# Reading a minibinder's interface with a DUF551 domain

The surface this binder covers includes a patch of aromatic and aliphatic side chains, a polar loop and a proline-rich tail. It belongs to a DUF551 domain-containing protein from a marine sediment metagenome.

Target sequence: MSHPTSPDGEAAARAMTHEWQPIETAPKDGTWVFLFVPGHGPARARWSHNPGMADGWRSHGTGRTITQGTHWMPLPEPPRPAP

Starting binder, 74 residues: SDEDDPQSKAFKKVAIKVFEENGKKLSIKEQLKLIYKELEKQYGAKFANMIKNSWFPDDNTEFFRRILKERFGV

The predicted pose of the binder on its target:
């Protein structure tokens, strides 16, 4: 079941606010990151260059264009199992 | 294709396990629910919720479909 509303995702992203950086510092080399869009939830995305298309932020999976991102952070790594 | 980040790797491992255990019996949406539960079990609720609660939840569905096609031919 998908979550169509953004408030739950935005709340989770805001709980991590000390890790968000201005979007101007984001890598544009195809590295997957979280983008933050005010009023919505976070999205996994990367800067994409496709021939015949404008460069831009594209979401994971479906490749939707994101034009309103204000901040980014590196994707958190999964917690490691204890030894 | 180039979804080699640690989050995509964790999702993929769990997705393969869930499909091997349930693939013929459950819809894609039902299996996604199991994927999120297994992510929570293995990695904790904070990590699982970050993946589950993305602004574009269909991104996870599309990634799962690609995993199934690539790994299992379905």
């Amino acid at each position: 079941m998908s979550h169509p509303t953004s408030p739950d995702g935005e709340a989770a992203a805001r709980a991590m606010t000390h890790e968000w950086q201005p979007i101007e510092t984001a890598p544009k080399d195809g590295t997957w990151v979280f983008l933050f869009v005010p009023g919505h939830g976070p999205a996994r995305a990367r800067w994409s260059h496709n021939p015949g298309m404008a460069d831009g932020w594209r979401s994971h999976g479906t490749g939707r264009t994101i034009t309103q991102g204000t901040h980014w952070m590196p994707l958190p790594e999964p917690p490691r199992p204890a030894p | 294709s180039d979804e080699d980040d640690p989050q995509s790797k964790a999702f993929k491992k769990v997705a393969i396990k869930v499909f091997e255990e349930n693939g013929k019996k459950l819809s894609i949406k039902e299996q996604l629910k199991l994927i999120y539960k297994e992510l929570e079990k293995q990695y904790g609720a904070k990590f699982a919720n970050m993946i589950k609660n993305s602004w574009f939840p269909d991104d996870n569905t599309e990634f799962f479909r690609r995993i199934l096609k690539e790994r299992f031919g379905v």

Every structure and outcome here is computed from a model of the interface, not measured. Each variant is compared with the current lead, initially the starting binder. Substitutions always refer to the binder.

## K33R and Y43S

Both sit in helix 2. K33 has no stable partner, while Y43 rests on target P78 and P79. Do K33R and Y43S make a better binder?

Prediction: No, a far worse one. The model cannot place it reliably. Serine probably leaves the prolines uncovered, though K33R may contribute.

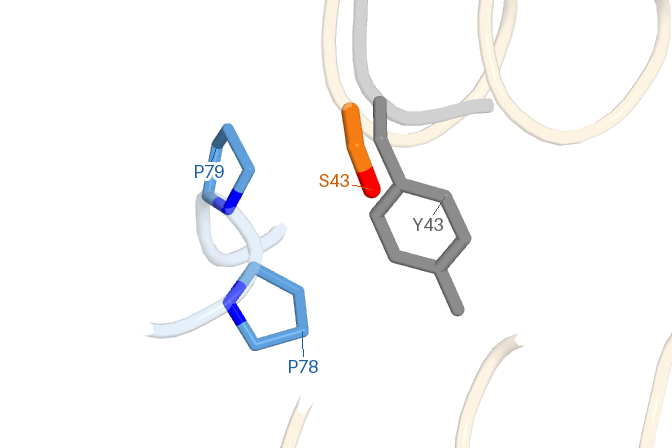
Y43S overlaid on the earlier pose near target P78 and P79, with the old side chain gray, the new one orange and target residues blue. These views use one predicted model apiece and draw its polar contacts as dashes; the description keeps to bonds found in a majority of the models.

## W55Q and P57Y

In the loop before helix 4, W55 lies against target V37 and H40 and hydrogen-bonds to H40 and the P42 backbone. P57 makes no lasting contact. Could you tell me whether W55Q and P57Y improve affinity?

Prediction: No, affinity drops sharply. The binding geometry becomes uncertain. Losing tryptophan's broad face, proline's rigidity or both could be responsible.

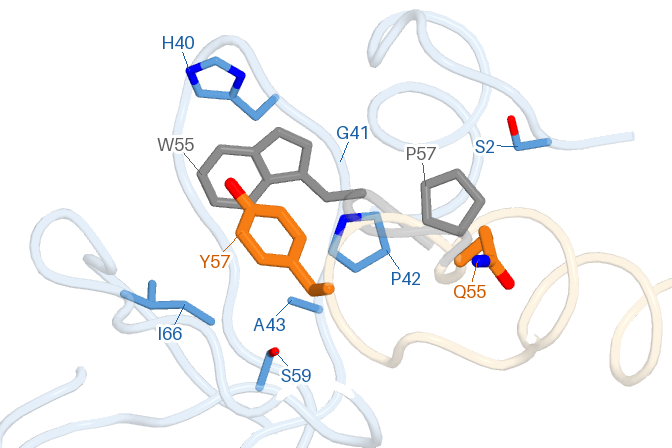
W55Q and P57Y overlaid on the earlier pose near target H40, P42 and I66.

## Q7H and P57L

Q7, in helix 1, touches target L75 and hydrogen-bonds to the P76 backbone; loop residue P57 has no regular partner. Do Q7H and P57L raise, lower or preserve binding?

Prediction: They lower it. H7 keeps those contacts and adds target F34 and R44, while L57 grazes target P4. However, binder E3 loses packing against target W32 and H60, and binder P6 leaves target E77. Those losses, or a looser loop, may outweigh the gain.

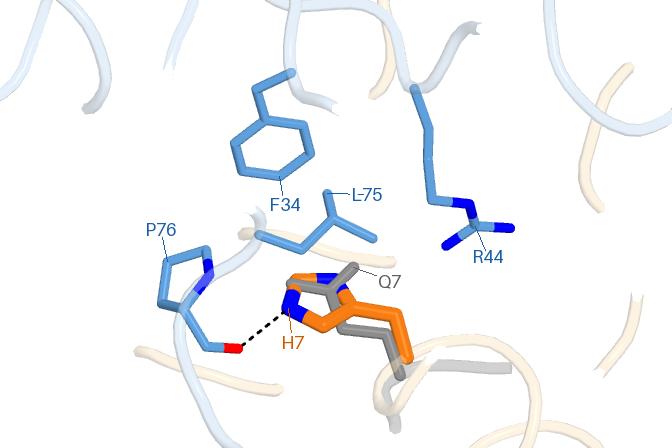
Q7H with target F34, R44, L75 and P76.

## S8G and Y43A

S8, in helix 1, hydrogen-bonds to target H60, and Y43 covers target P78 and P79. Is the binder better with S8G and Y43A?

Prediction: No, it is much worse. No dependable pose emerges. Glycine removes a hydroxyl and can loosen a helix, while alanine is probably too small to cover the prolines.

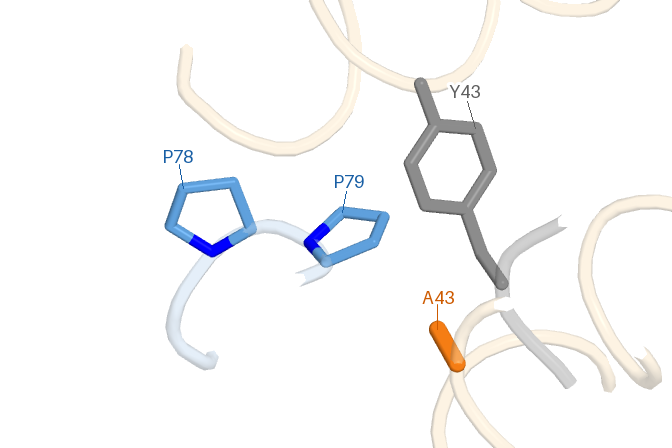
Y43A with target P78 and P79.

## N53R and D59E

Loop residue N53 brushes target P42. D59, in helix 4, hydrogen-bonds to target S59 and T62 and sits against H60. Would you say N53R and D59E improve affinity?

Prediction: No, affinity drops. The complex is poorly defined. Glutamate keeps the charge, but its extra carbon may misplace the hydrogen bonds; the bulky arginine could also interfere.

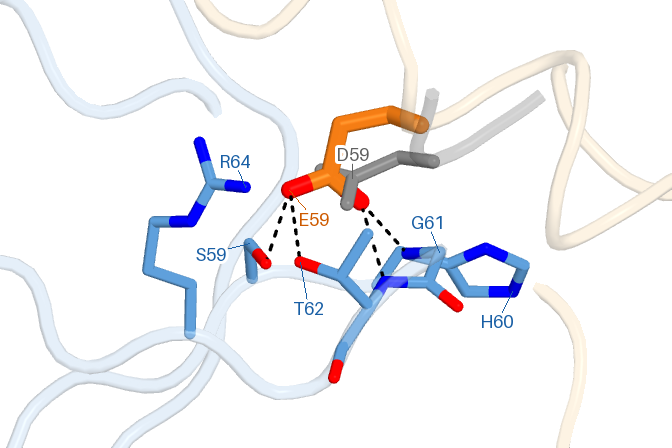
D59E with target S59, H60, T62 and R64.

## Y43R and D58Q

Y43 contacts target P78 and P79, and loop residue D58 forms a salt bridge with target R64. Will Y43R and D58Q raise, lower or preserve binding?

Prediction: They lower it greatly. The binder's position is unresolved. Arginine offers the prolines no aromatic ring, and glutamine cannot form the salt bridge; either might matter.

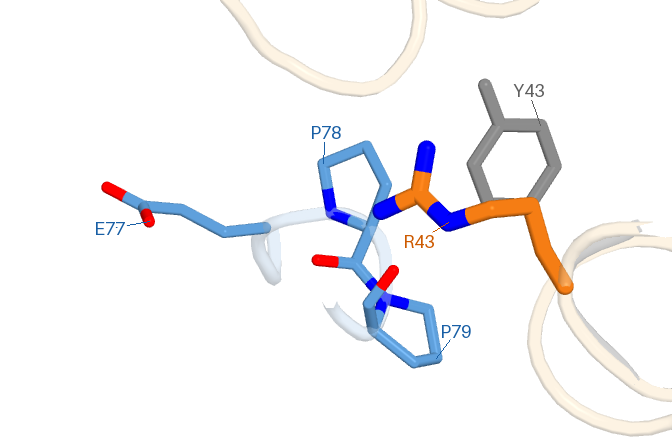
Y43R overlaid on the earlier pose near target E77, P78 and P79.

## D59E and R66D

Both lie in helix 4, where D59 bonds to target S59 and T62, and R66 to the G61 backbone. Do D59E and R66D make a better binder?

Prediction: No, a far worse one. The model settles on no trustworthy arrangement. The fall exceeds that with N53R and D59E, perhaps because aspartate cannot replace arginine as a hydrogen-bond donor.

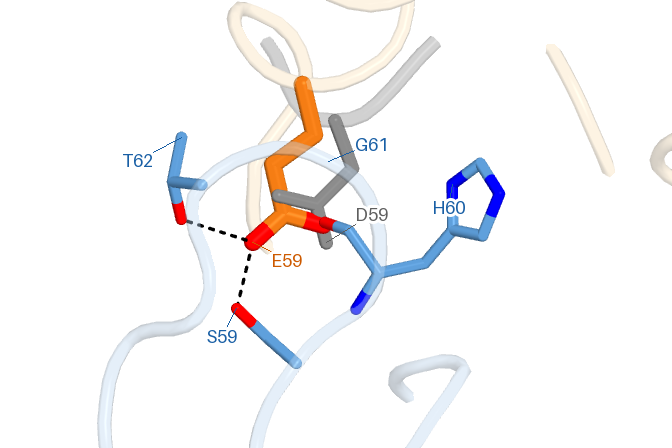
D59E with target S59, H60, G61 and T62.

## K33H and Y43H

In helix 2, K33 lacks a consistent contact and Y43 meets target P78 and P79. Can you tell whether K33H and Y43H improve affinity?

Prediction: No, affinity drops steeply. Placement is again unreliable. Histidine's smaller, more polar ring may be a poor stand-in for tyrosine, although K33H clouds the comparison.

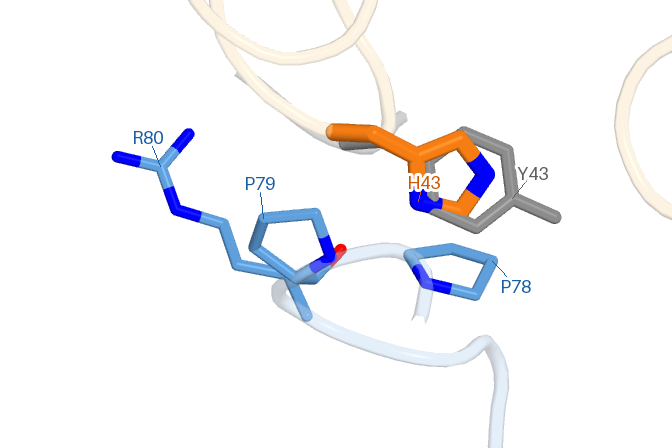
Y43H with target P78, P79 and R80.

## N53S and W55Y

In the loop after helix 3, N53 skims target P42, while W55 engages V37, H40 and the P42 backbone. Do N53S and W55Y raise, lower or preserve binding?

Prediction: They raise it, and this variant becomes the current lead. S53 nestles against target P42 and hydrogen-bonds to its backbone. Y55 gives up tryptophan's hydrogen bonds but still covers target V37 and H40, reaches I66 and bonds to Q68. Binder F56 also gains target T65. The smaller pair may seat the loop better, though neither earns the credit alone.

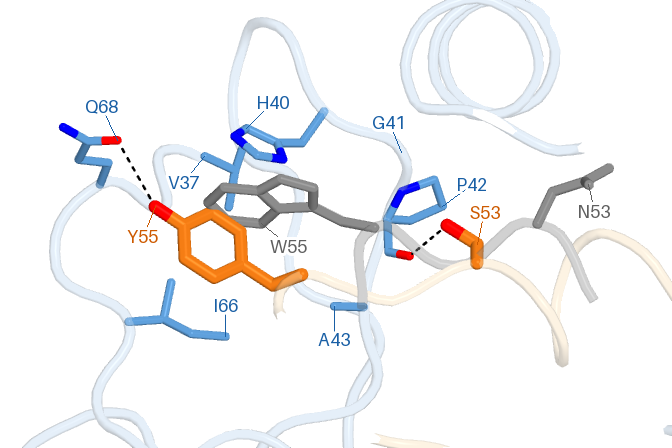
N53S and W55Y with target V37, H40, P42, I66 and Q68.

## D59I and E62Q

In helix 4, D59 hydrogen-bonds to target S59 and T62, and E62 leans on T62. Is the binder better with D59I and E62Q?

Prediction: No, it is much worse. Its docking is uncertain. Isoleucine's side chain cannot hydrogen-bond, making it a likelier cause than the milder E62Q.

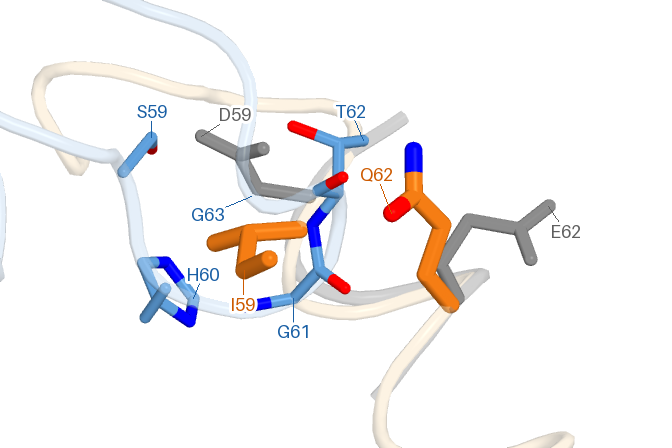
D59I and E62Q overlaid on the earlier pose near target S59, H60 and T62.

## D58E and D59Q

D58 now only lightly contacts target T62 and R64, while D59 bonds to S59 and T62. Could you tell me whether D58E and D59Q improve affinity?

Prediction: No, affinity falls a long way. No clear binding mode appears. Both side chains lengthen and position 59 loses its charge, which may spoil a close polar fit.

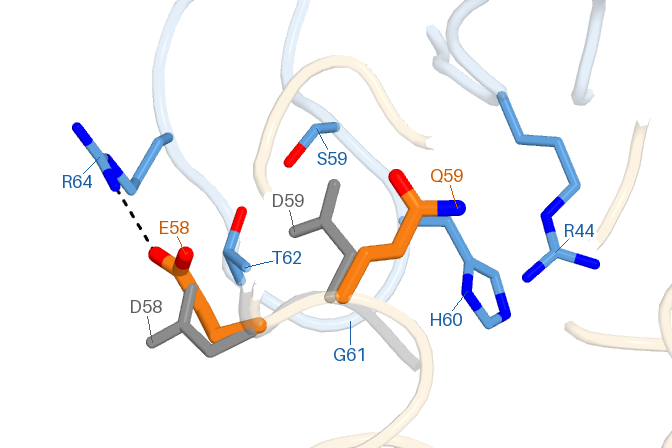
D58E and D59Q with target S59, T62 and R64.

## D2N and R66V

Near the binder's N-terminus, D2 makes a backbone hydrogen bond with target W32. R66 bonds to the target's G61 backbone. Will D2N and R66V raise, lower or preserve binding?

Prediction: They lower it. N2 only grazes W32, and V66 finds no lasting partner. Binder F63 gains target H60, but binder E3 loses W32 and G61. Losing the bonds to G61 plausibly weakens the hold on that loop.

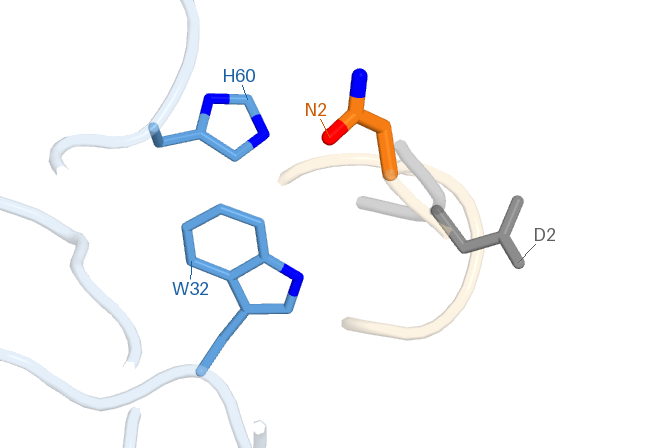
D2N with target W32 and H60.

## M50G and R66A

M50, in helix 3, fits against target F34 and P76, and R66 reaches the G61 backbone. Do M50G and R66A make a better binder?

Prediction: No, a far worse one. The modelled pose is unreliable. Glycine probably leaves a hydrophobic gap and weakens the helix, while alanine removes a hydrogen-bond donor.

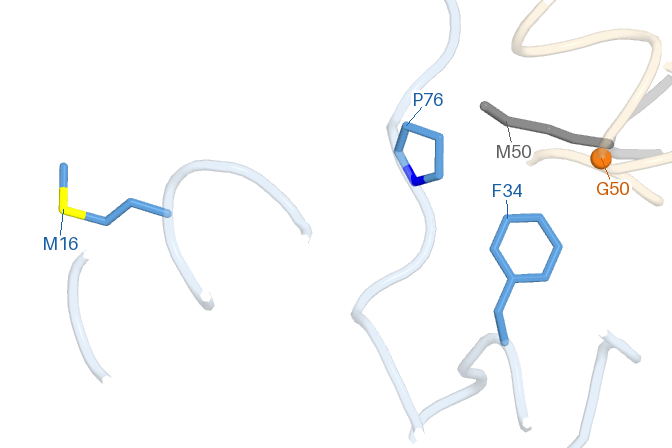
M50G with target M16, F34 and P76.

## S8G and D59Q

In the current lead, S8 hydrogen-bonds to target R44, and D59 to S59 and T62. Would you say S8G and D59Q improve affinity?

Prediction: No, affinity drops sharply. The model cannot locate the binder with confidence. Two polar attachments are altered at once, so either could be responsible.

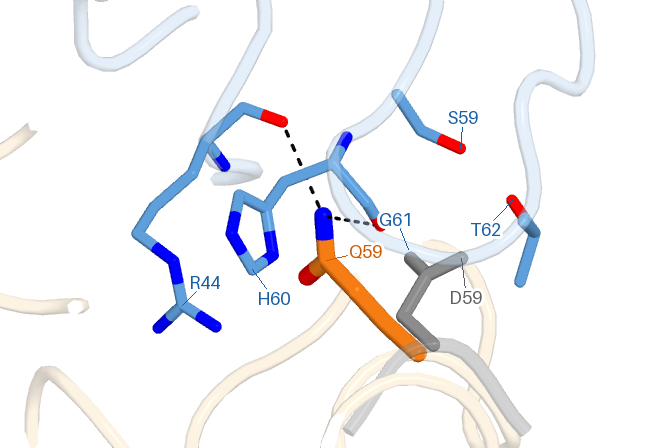
D59Q with target S59, H60 and T62.

## F47Q and Y55N

F47, in helix 3, lies along target E77, P78 and P79. Y55 covers target V37, H40 and I66 and bonds to Q68. Do F47Q and Y55N raise, lower or preserve binding?

Prediction: They lower it greatly. The interface is left undefined. Replacing rings with polar amides likely sacrifices nonpolar packing at separate sites.

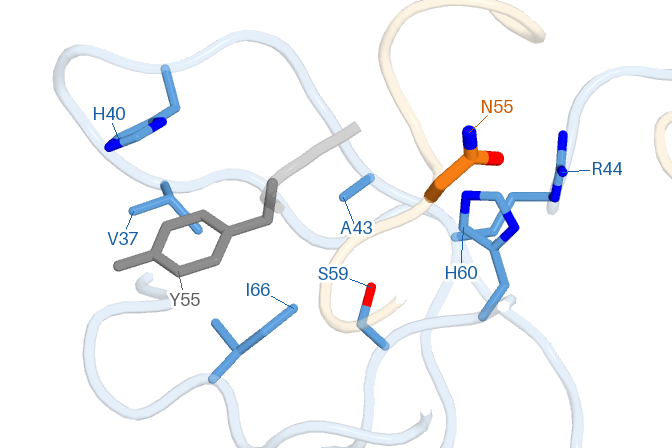
Y55N overlaid on the earlier pose near target V37, H40 and I66.

## D2F and Q7Y

D2 has its backbone hydrogen bond with target W32, and Q7 now rests against target R44. Is the binder better with D2F and Q7Y?

Prediction: Yes, it is, and this variant becomes the current lead. F2 merely brushes target W32 and R46. Y7 spreads across target F34, R44, L75, P76 and P78 and hydrogen-bonds to the P76 backbone. Binder D5 gains a salt bridge with target R44, though Y43 loses target P78 and F47 loses E77. Tyrosine's broad fit seems the likelier source of the gain, but it is not tested alone.

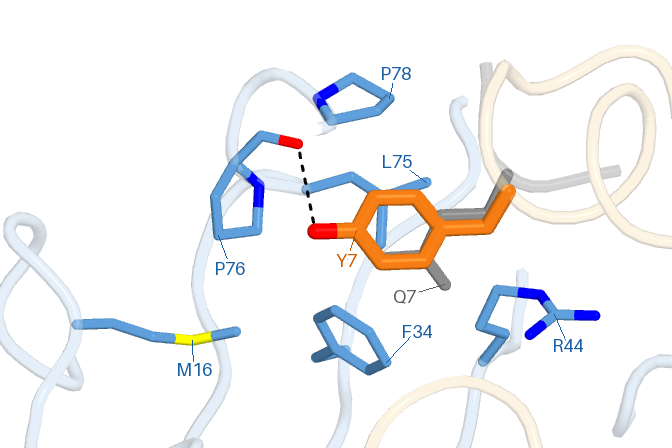
Q7Y with target F34, R44, L75, P76 and P78.

## F2V and D59Q

F2 has only glancing contact with target W32 and R46, while D59 bonds to S59 and T62. Can you tell whether F2V and D59Q improve affinity?

Prediction: No, affinity drops steeply. No credible pose results. Since F2 touches so little and D59Q fares poorly with other partners too, suspicion falls on position 59.

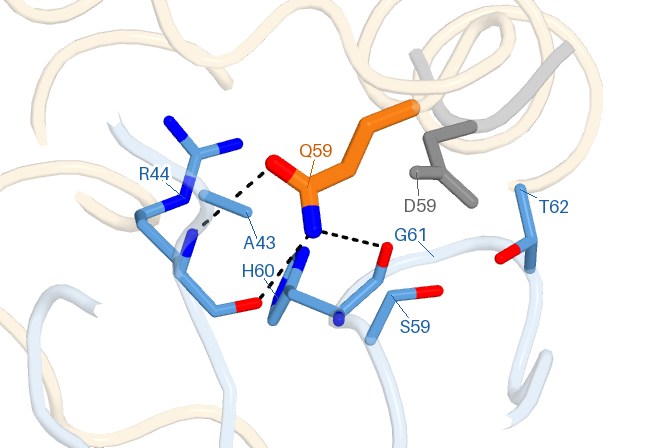
D59Q with target S59, H60, G61 and T62.

## Y55M and F56T

In the loop, Y55 covers target V37, H40 and I66, and F56 lies against S59, R64 and T65. Will Y55M and F56T raise, lower or preserve binding?

Prediction: They lower it. M55 keeps tyrosine's partners and adds a backbone hydrogen bond with H40, but T56 retains only R64. Binder D58 loses its salt bridge with target R64, and M50 loses target M16. The shrunken side chain at 56 may be the main cost.

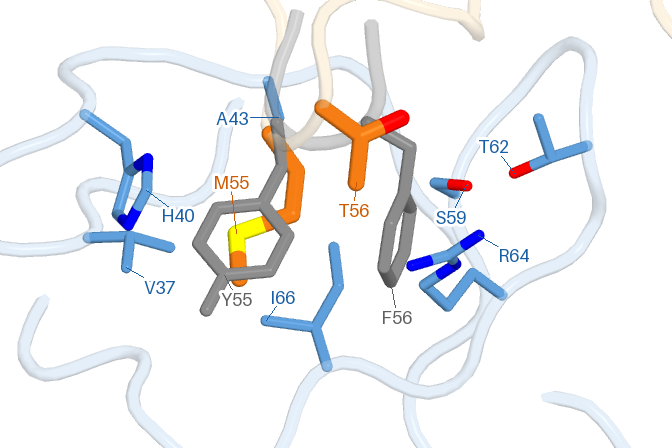
Y55M and F56T with target V37, H40, S59, R64 and I66.

## F56Q and D59N

F56 meets target S59, R64 and T65, and D59 bonds to S59 and T62. Do F56Q and D59N make a better binder?

Prediction: No, a far worse one. Q56 hydrogen-bonds to target R64, and N59 to S59, T62, R64 and the H60 backbone. The binder's N-terminus rearranges, gaining target R46, R58 and G61 as E3 loses its contacts. The new hydrogen bonds apparently cannot repay the lost ring and charge.

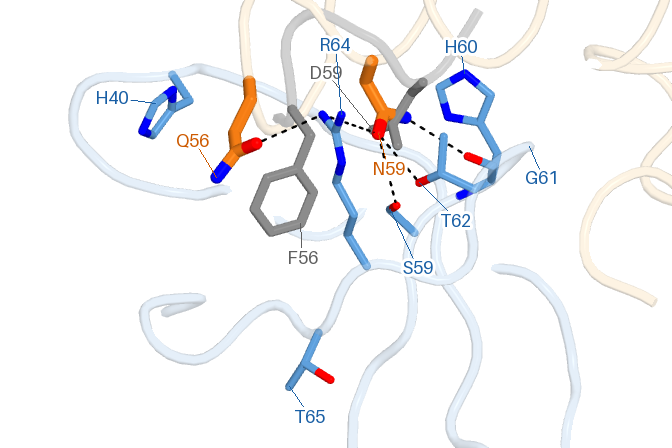
F56Q and D59N with target S59, H60, T62 and R64.

## What this target wants from a binder

The best design carries D2F, Q7Y, N53S and W55Y. It is predicted to bind far better than the start, with a confidently modelled interface.

Final sequence: SFEDDPYSKAFKKVAIKVFEENGKKLSIKEQLKLIYKELEKQYGAKFANMIKSSYFPDDNTEFFRRILKERFGV

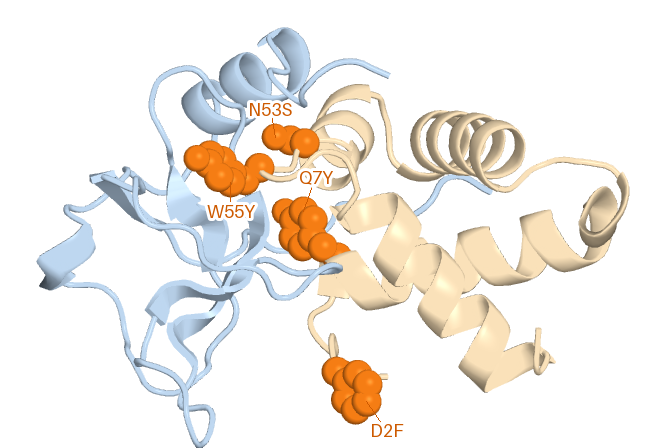
The final complex, with the target pale blue, the binder pale orange and side chains that differ from the start as orange spheres.

Because substitutions come in pairs, lessons about single positions are inferences. The predictions favor broad rings on the target's nonpolar surfaces: Y7 on F34, L75 and P76; Y43 and F47 along the proline-rich tail; and Y55 on V37, H40 and I66. They also favor hydrophobic M50 against target F34, a small serine at 53 beside target P42, and F56 against target R64 and T65.

At the target's polar loop, the predictions favor short, charged D59 bonding to S59 and T62, supported by binder D58 at target R64 and binder R66 at target G61. Every variant replacing Y43 or D59 scores worse, even with similar side chains. The predictions also argue against glycine at helical contacts and against trading aromatic packing for polar amides.